# Reviewing a minibinder against a Chloroflexota NUDIX protein

The starting design was a 91-residue helical minibinder that sat against a NUDIX domain-containing protein from Chloroflexota. All structures and binding effects here were predicted from computer-generated interfaces, and none was measured.

Target: MAKQRSIRVGAAGVIIQDGKVLLVKFDDENGPHYNYPGGGHQEGETLRQTAAREVKEETNADVEVGRLLAVVESAPFEVDYIYGSTHFLKLFFECELKPGSVPRLPDKPDPNEVSVEWLPLDKLDQHPVIPGVSKQLAEALSSDTPVYVEDTGEVAQLIKEQK

Starting binder: GDVTKKDVEELRELVKRLREAADKYKEDPTEDNMYAFFDLEEESIDRIKAMAKDAENEEYYAEVLRLNKEATKIMKEFFEVEREVRERERQ

Predicted complex (target, then binder):
Amino acid sequence: MAKQRSIRVGAAGVIIQDGKVLLVKFDDENGPHYNYPGGGHQEGETLRQTAAREVKEETNADVEVGRLLAVVESAPFEVDYIYGSTHFLKLFFECELKPGSVPRLPDKPDPNEVSVEWLPLDKLDQHPVIPGVSKQLAEALSSDTPVYVEDTGEVAQLIKEQK
Amino acid sequence: GDVTKKDVEELRELVKRLREAADKYKEDPTEDNMYAFFDLEEESIDRIKAMAKDAENEEYYAEVLRLNKEATKIMKEFFEVEREVRERERQ
Repeated sequence: MAKQRSIRVGAAGVIIQDGKVLLVKFDDENGPHYNYPGGGHQEGETLRQTAAREVKEETNADVEVGRLLAVVESAPFEVDYIYGSTHFLKLFFECELKPGSVPRLPDKPDPNEVSVEWLPLDKLDQHPVIPGVSKQLAEALSSDTPVYVEDTGEVAQLIKEQK
Repeated sequence: GDVTKKDVEELRELVKRLREAADKYKEDPTEDNMYAFFDLEEESIDRIKAMAKDAENEEYYAEVLRLNKEATKIMKEFFEVEREVRERERQ
């Protein structure tokens, strides 16, 4: 019998300034796309600490990590394995830049990371932002209640079909 | 810590096992063979990420990136086969 696979947990930061959100642009075999800065949990840290660490690693930004906005589940079998086989839960936290922090591409970027960009929050649906939860995150930003969202893989599938 | 020559050799062997597991699934597409591939996929991704971050030697860093490209190709090929198997069984 195959052993039960664990769910991996991660965290991302949603950093808003002047009506724009900080995103990381990647350009890989699926084509160019944007992600919220974030990644997988590591031993010895809380998920808030995961968000801050990954934001720093990917964007050089120092942030205050605030409230939970969303938990996004990417179940690989529900998204046709478009992201591979990892079953992921990612917590999205509202974040604020610390004074004097200037986001930029780090000296040692992640593989395929090409830029760090501020995109208008109200125009995110015009960009290939993965996961496709920008509307739910915008709603959570104006609400006191965090949301649970299942990632459908829809944006990733559209990017793959158009290349 | 820094990435050693032995670490790179171990990564090459891991990617070879990933290829072998993908080939085995293509020949015999059972659930057990699928999950065997998934375990190697997860290990490959994790080790490549760690070694790409830690490598200070430029030759070893370049080899890690080359192995990442090879592993990515193997994964893409595997999921093409898996999709065909899944669709065939649905009919």

On the binder's second helix, D39, E42 and D46 formed salt bridges with target R5 and R8, while K53 paired with target E57. Binder F38 and E41, joined by F79 and E82 from the third helix, met the target loop running from D80 to S85.

## Round 1: I45K

The predicted effect of I45K on binding was positive. On the binder's second helix, isoleucine had made no steady target contact, whereas lysine hydrogen-bonded to the backbone of target Y83. A longer, polar side chain probably suited this exposed loop backbone. I45K was carried forward.

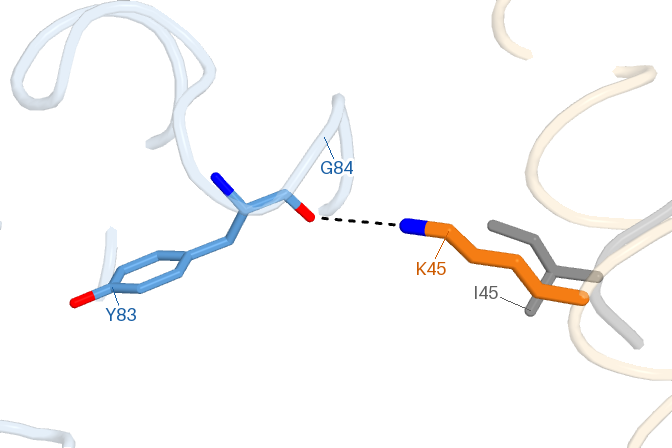
I45K beside target Y83 and G84, with the old side chain gray, the new one orange and target residues blue. Each close-up shows one of several predicted models, with close polar atoms joined by dashes; a bond that most other predictions lack is treated as absent in the text.

## Round 2: F38Y

For F38Y, the computed verdict was neutral. Binder F38 had packed against target R5, Y81 and S85. Tyrosine kept R5 and S85, while binder R86 picked up contact with Y81. The added hydroxyl found no hydrogen-bond partner on the target, and phenylalanine stayed.

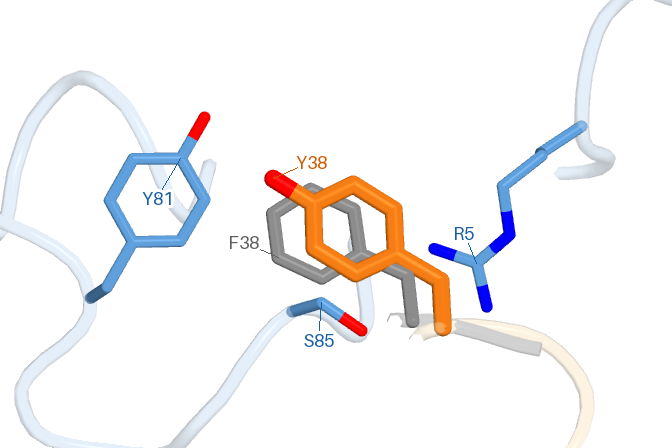
F38Y with target R5, Y81 and S85.

## Round 3: F38W

F38W was expected to come out behind the running best. Tryptophan still lay against target Y81 and S85 but lost R5. Binder R83 also moved away from the like-charged target K160, without rescuing the design. The larger ring may have fitted poorly, and it was dropped.

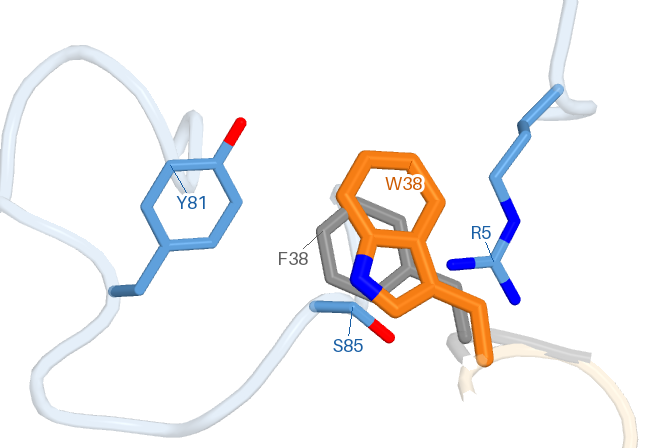
F38W with target R5, Y81 and S85.

## Round 4: K53R

As a variant of the running best, K53R was a stronger predicted binder. The binder's lysine had formed a salt bridge with target E57 alone. Arginine kept it and added target E54, E58 and D110, although the target's own R53 remained close. Its broad guanidinium group can engage several carboxylates, which likely explained the gain. K53R was kept.

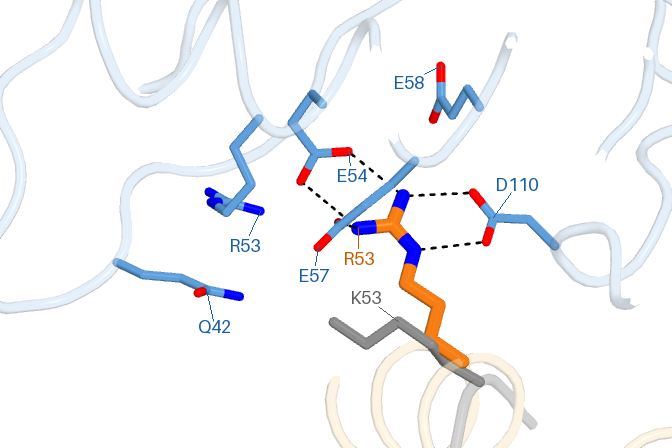
K53R with target R53, E54, E57, E58 and D110.

## Round 5: T72Q

The model suggested that T72Q left affinity where it was. On the binder's third helix, threonine had rested against target E29, while glutamine instead hydrogen-bonded to target N112. One contact apparently compensated for the other, and threonine remained.

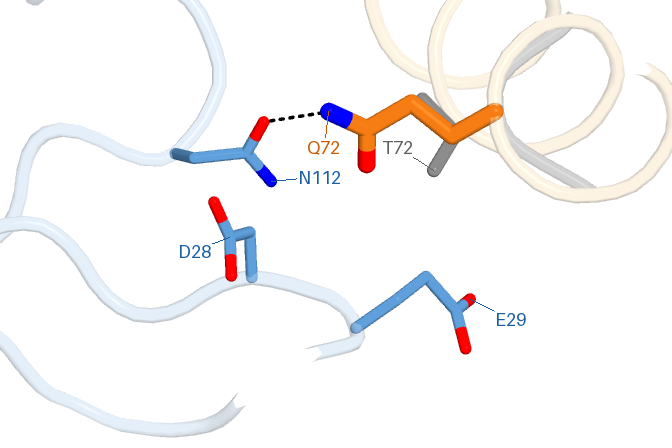
T72Q with target D28, E29 and N112.

## Round 6: E42D

The modelled effect of E42D was neutral. Binder E42 had bridged target R5 and R8. The shorter aspartate held only R5 and added a hydrogen bond to target T86, while binder D39 lost its R5 bridge. This charged network seemed to tolerate rearrangement, but E42 stayed.

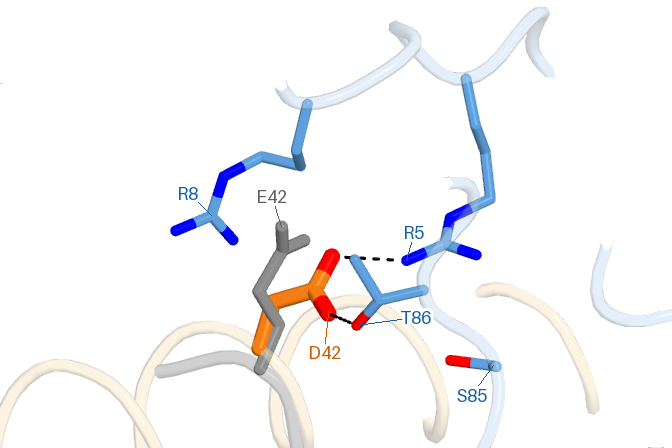
E42D with target R5, R8, S85 and T86.

## Round 7: K45Q

Looking at K45Q, the predicted binding verdict was neutral. Glutamine gave up the hydrogen bond to target Y83 and only grazed target T86. Neither that bond nor the positive charge therefore seemed essential, and replacing isoleucine with something polar may have been what mattered in round 1. Lysine was retained.

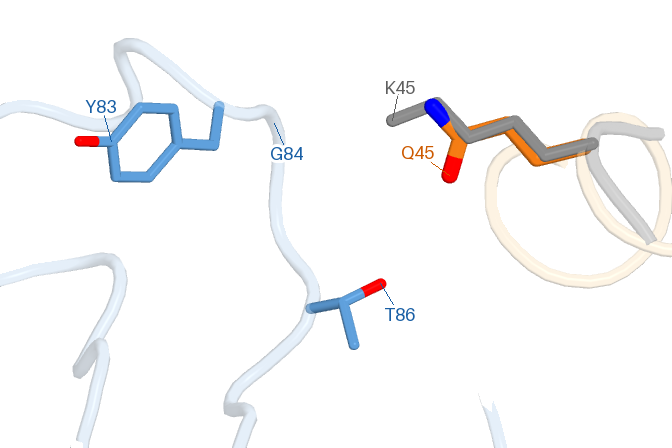
K45Q with target Y83, G84 and T86.

## Round 8: E31V

E31V was computed to finish level with the running best. Neither residue at this position on the binder's second helix made a steady target contact, so removing the charge plausibly mattered little. It was not adopted.

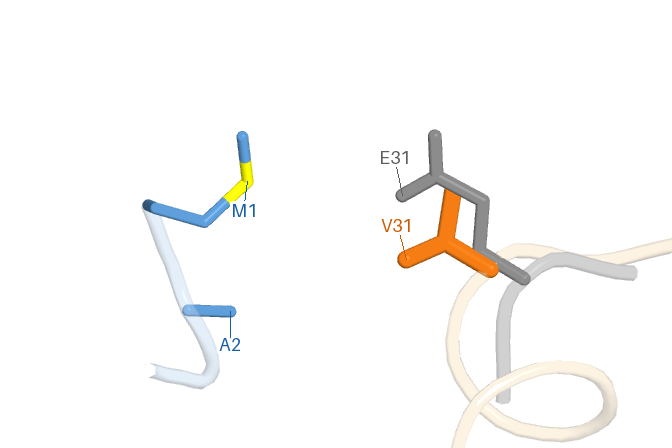
E31V with target M1 and A2.

## Round 9: E82D

E82D made an equally effective binder in the prediction. Glutamate on the binder's third helix had leaned on target Y81, which the shorter aspartate scarcely reached. The glutamate's contact had apparently contributed little, and the running best was unchanged.

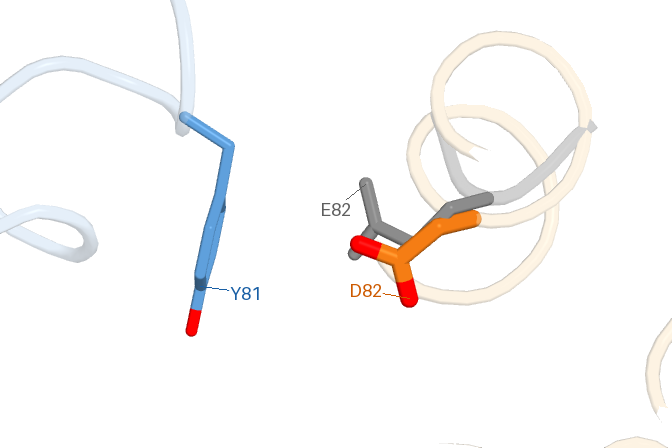
E82D with target Y81.

## Round 10: L65I

The model indicated that L65I left affinity about the same. Both hydrophobic residues packed from the binder's third helix against target P111, which seemed to accept either shape. Binder D39 lost a salt bridge to target K3 at no evident cost. Leucine stayed.

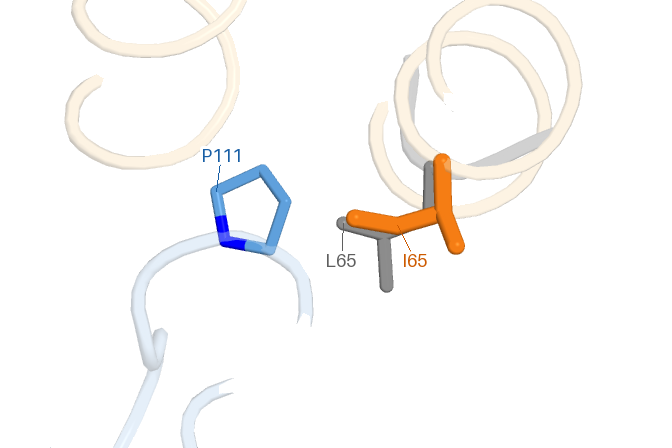
L65I with target P111.

## Round 11: F38H

The expected effect of F38H on binding was neutral. Histidine lost target R5 but packed against Y81, G84 and S85, hydrogen-bonding to the backbone and side chain of S85. Binder E41 lost its own bonds to S85, and binder E42 its bridge to R5, while binder M34 and Y35 gained contacts with target Y81. The exchanges appeared to cancel, and F38 remained.

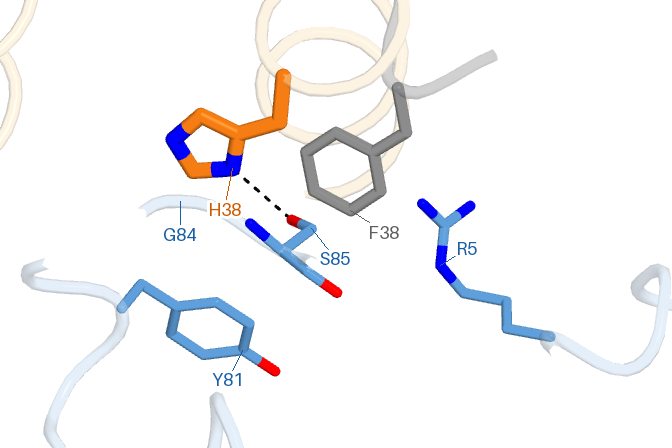
F38H with target R5, Y81, G84 and S85.

## Round 12: I48M

The computed verdict on I48M was neutral. From the binder's second helix, both isoleucine and methionine merely brushed target P111. Binder K49 gained contact with target D110, with no apparent benefit, and the mutation was set aside.

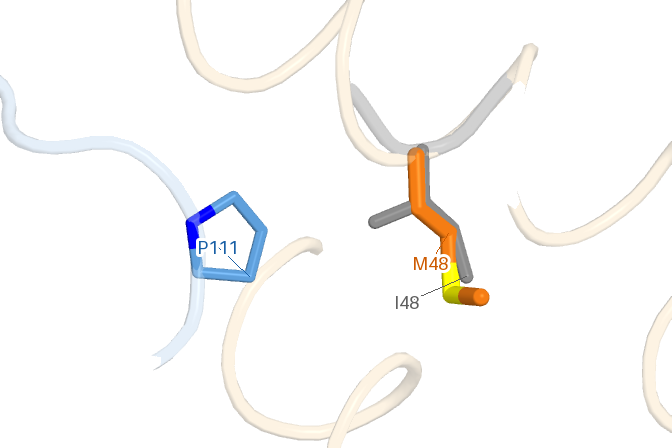
I48M with target P111.

## Round 13: F38E

F38E was predicted to fall far behind the running best. Glutamate hydrogen-bonded to target S85 but lost the packing against R5 and Y81, and the binder shifted position. Binder E41 lost its S85 bonds and came near the like-charged target E29, while binder E42 lost R5. New links from binder K45 to target E29 and binder N68 to target N112 did not compensate.

Histidine had disrupted the same E41 and E42 bonds without a penalty, so the likelier cause was replacing a ring with a charged group. F38E was discarded.

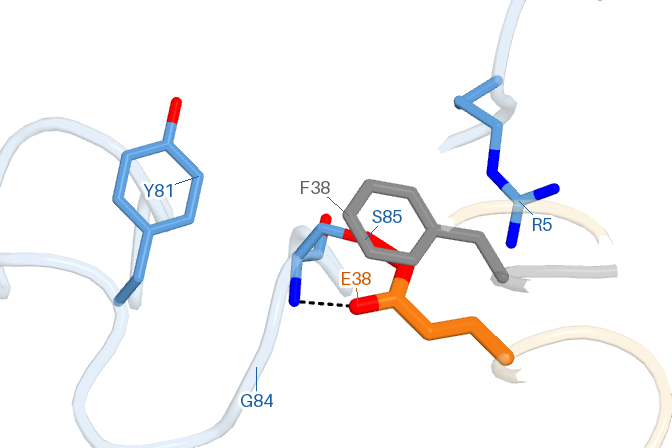
F38E with target R5, Y81, G84 and S85.

## Round 14: A52L

As a variant of the running best, A52L was a weaker modelled binder. Leucine, like alanine, packed against target P111, but the adjacent binder R53 lost its bridge to target E54 and its packing on E57. The extra bulk probably displaced that arginine, outweighing its separation from target R53 and a new bridge from binder K49 to target D110. Alanine stayed.

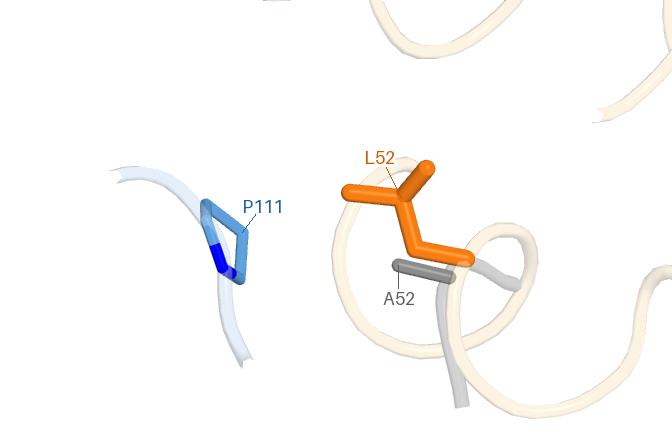
A52L with target P111.

## Round 15: E82L

The model suggested that E82L raised affinity. Leucine packed against target Y81 as glutamate had, but offered the aromatic ring a nonpolar surface, probably a better match than either acid tried here. Binder R83 also traded its salt bridge with target D80 for packing on that residue and hydrogen bonds to the D80 and Y81 backbone, which may have contributed. E82L joined the running best.

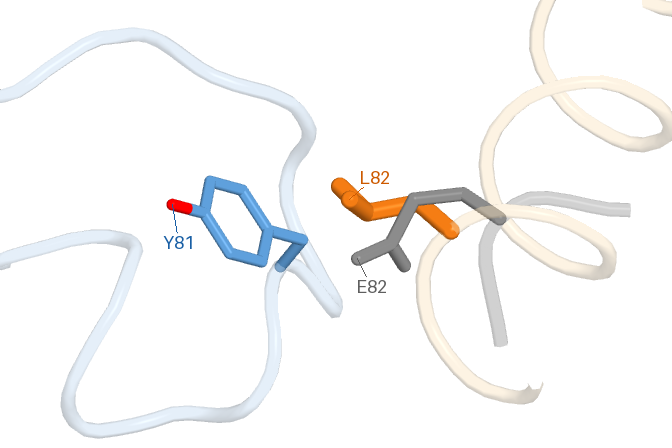
E82L with target Y81.

## Round 16: K49M

The predicted effect of K49M was neutral. Binder K49 had formed salt bridges with target E54 and E58, whereas methionine lay against target D110 and P111. The new packing may have offset the lost charge pairs, especially as binder R53 already served those acids. Lysine remained.

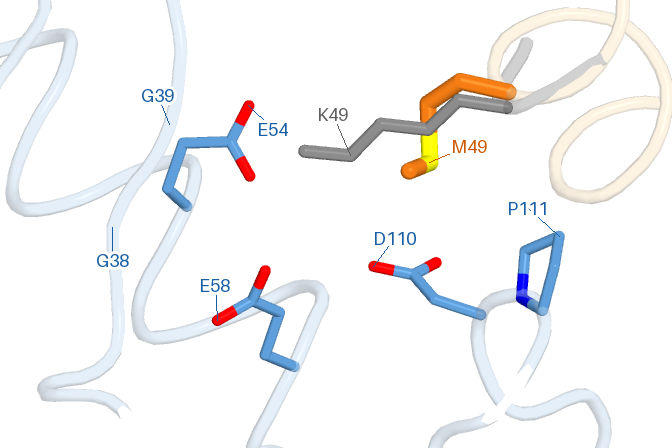
K49M with target E54, E58, D110 and P111.

## Round 17: Y35F

For Y35F, the modelled verdict was neutral. Tyrosine on the binder's second helix had packed against target K3 and R5, and phenylalanine kept only R5. The hydroxyl and the K3 contact seemed dispensable, and Y35 was left in place.

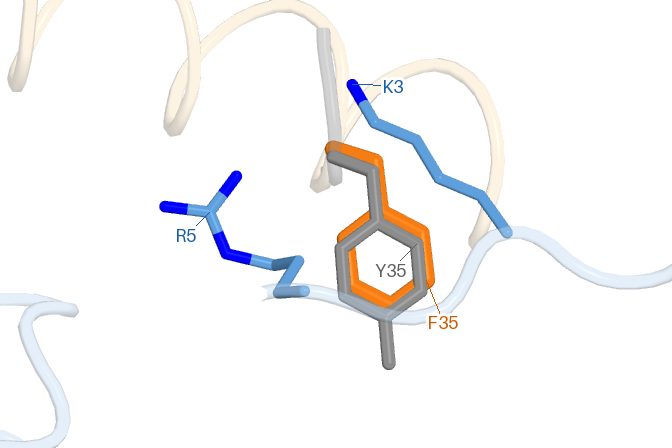
Y35F with target K3 and R5.

## The final design

The best design combined I45K, K53R and E82L. It was predicted to bind far better than the start, with a confidently modelled interface.

Final binder: GDVTKKDVEELRELVKRLREAADKYKEDPTEDNMYAFFDLEEESKDRIKAMARDAENEEYYAEVLRLNKEATKIMKEFFEVLREVRERERQ

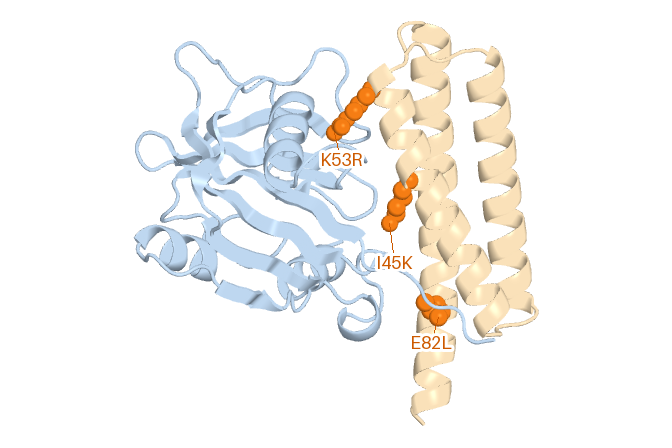
The final complex, with the target pale blue, the binder pale orange and side chains that differ from the start as orange spheres.

## What this target wants from a binder

At the target's D80 to S85 loop, the predictions favored a modest ring at binder position 38 (phenylalanine, tyrosine or histidine), leucine over an acid at 82, and a long polar residue at 45. Binder E41, F79, R83 and R86 also held this loop, though they were never varied.

Elsewhere the modelled interface relied on complementary charge. Binder acids at 39, 42 and 46 faced target K3, R5 and R8, and arginine was preferred at binder position 53 against target E54, E57, E58 and D110. Beside target P111, the predictions favored a small residue at binder position 52 and accepted leucine or isoleucine at 65.

The changes to avoid were glutamate at binder position 38 above all, then tryptophan there and leucine at 52. The substitutions tried at binder positions 31, 35, 42, 48, 49 and 72 made little predicted difference.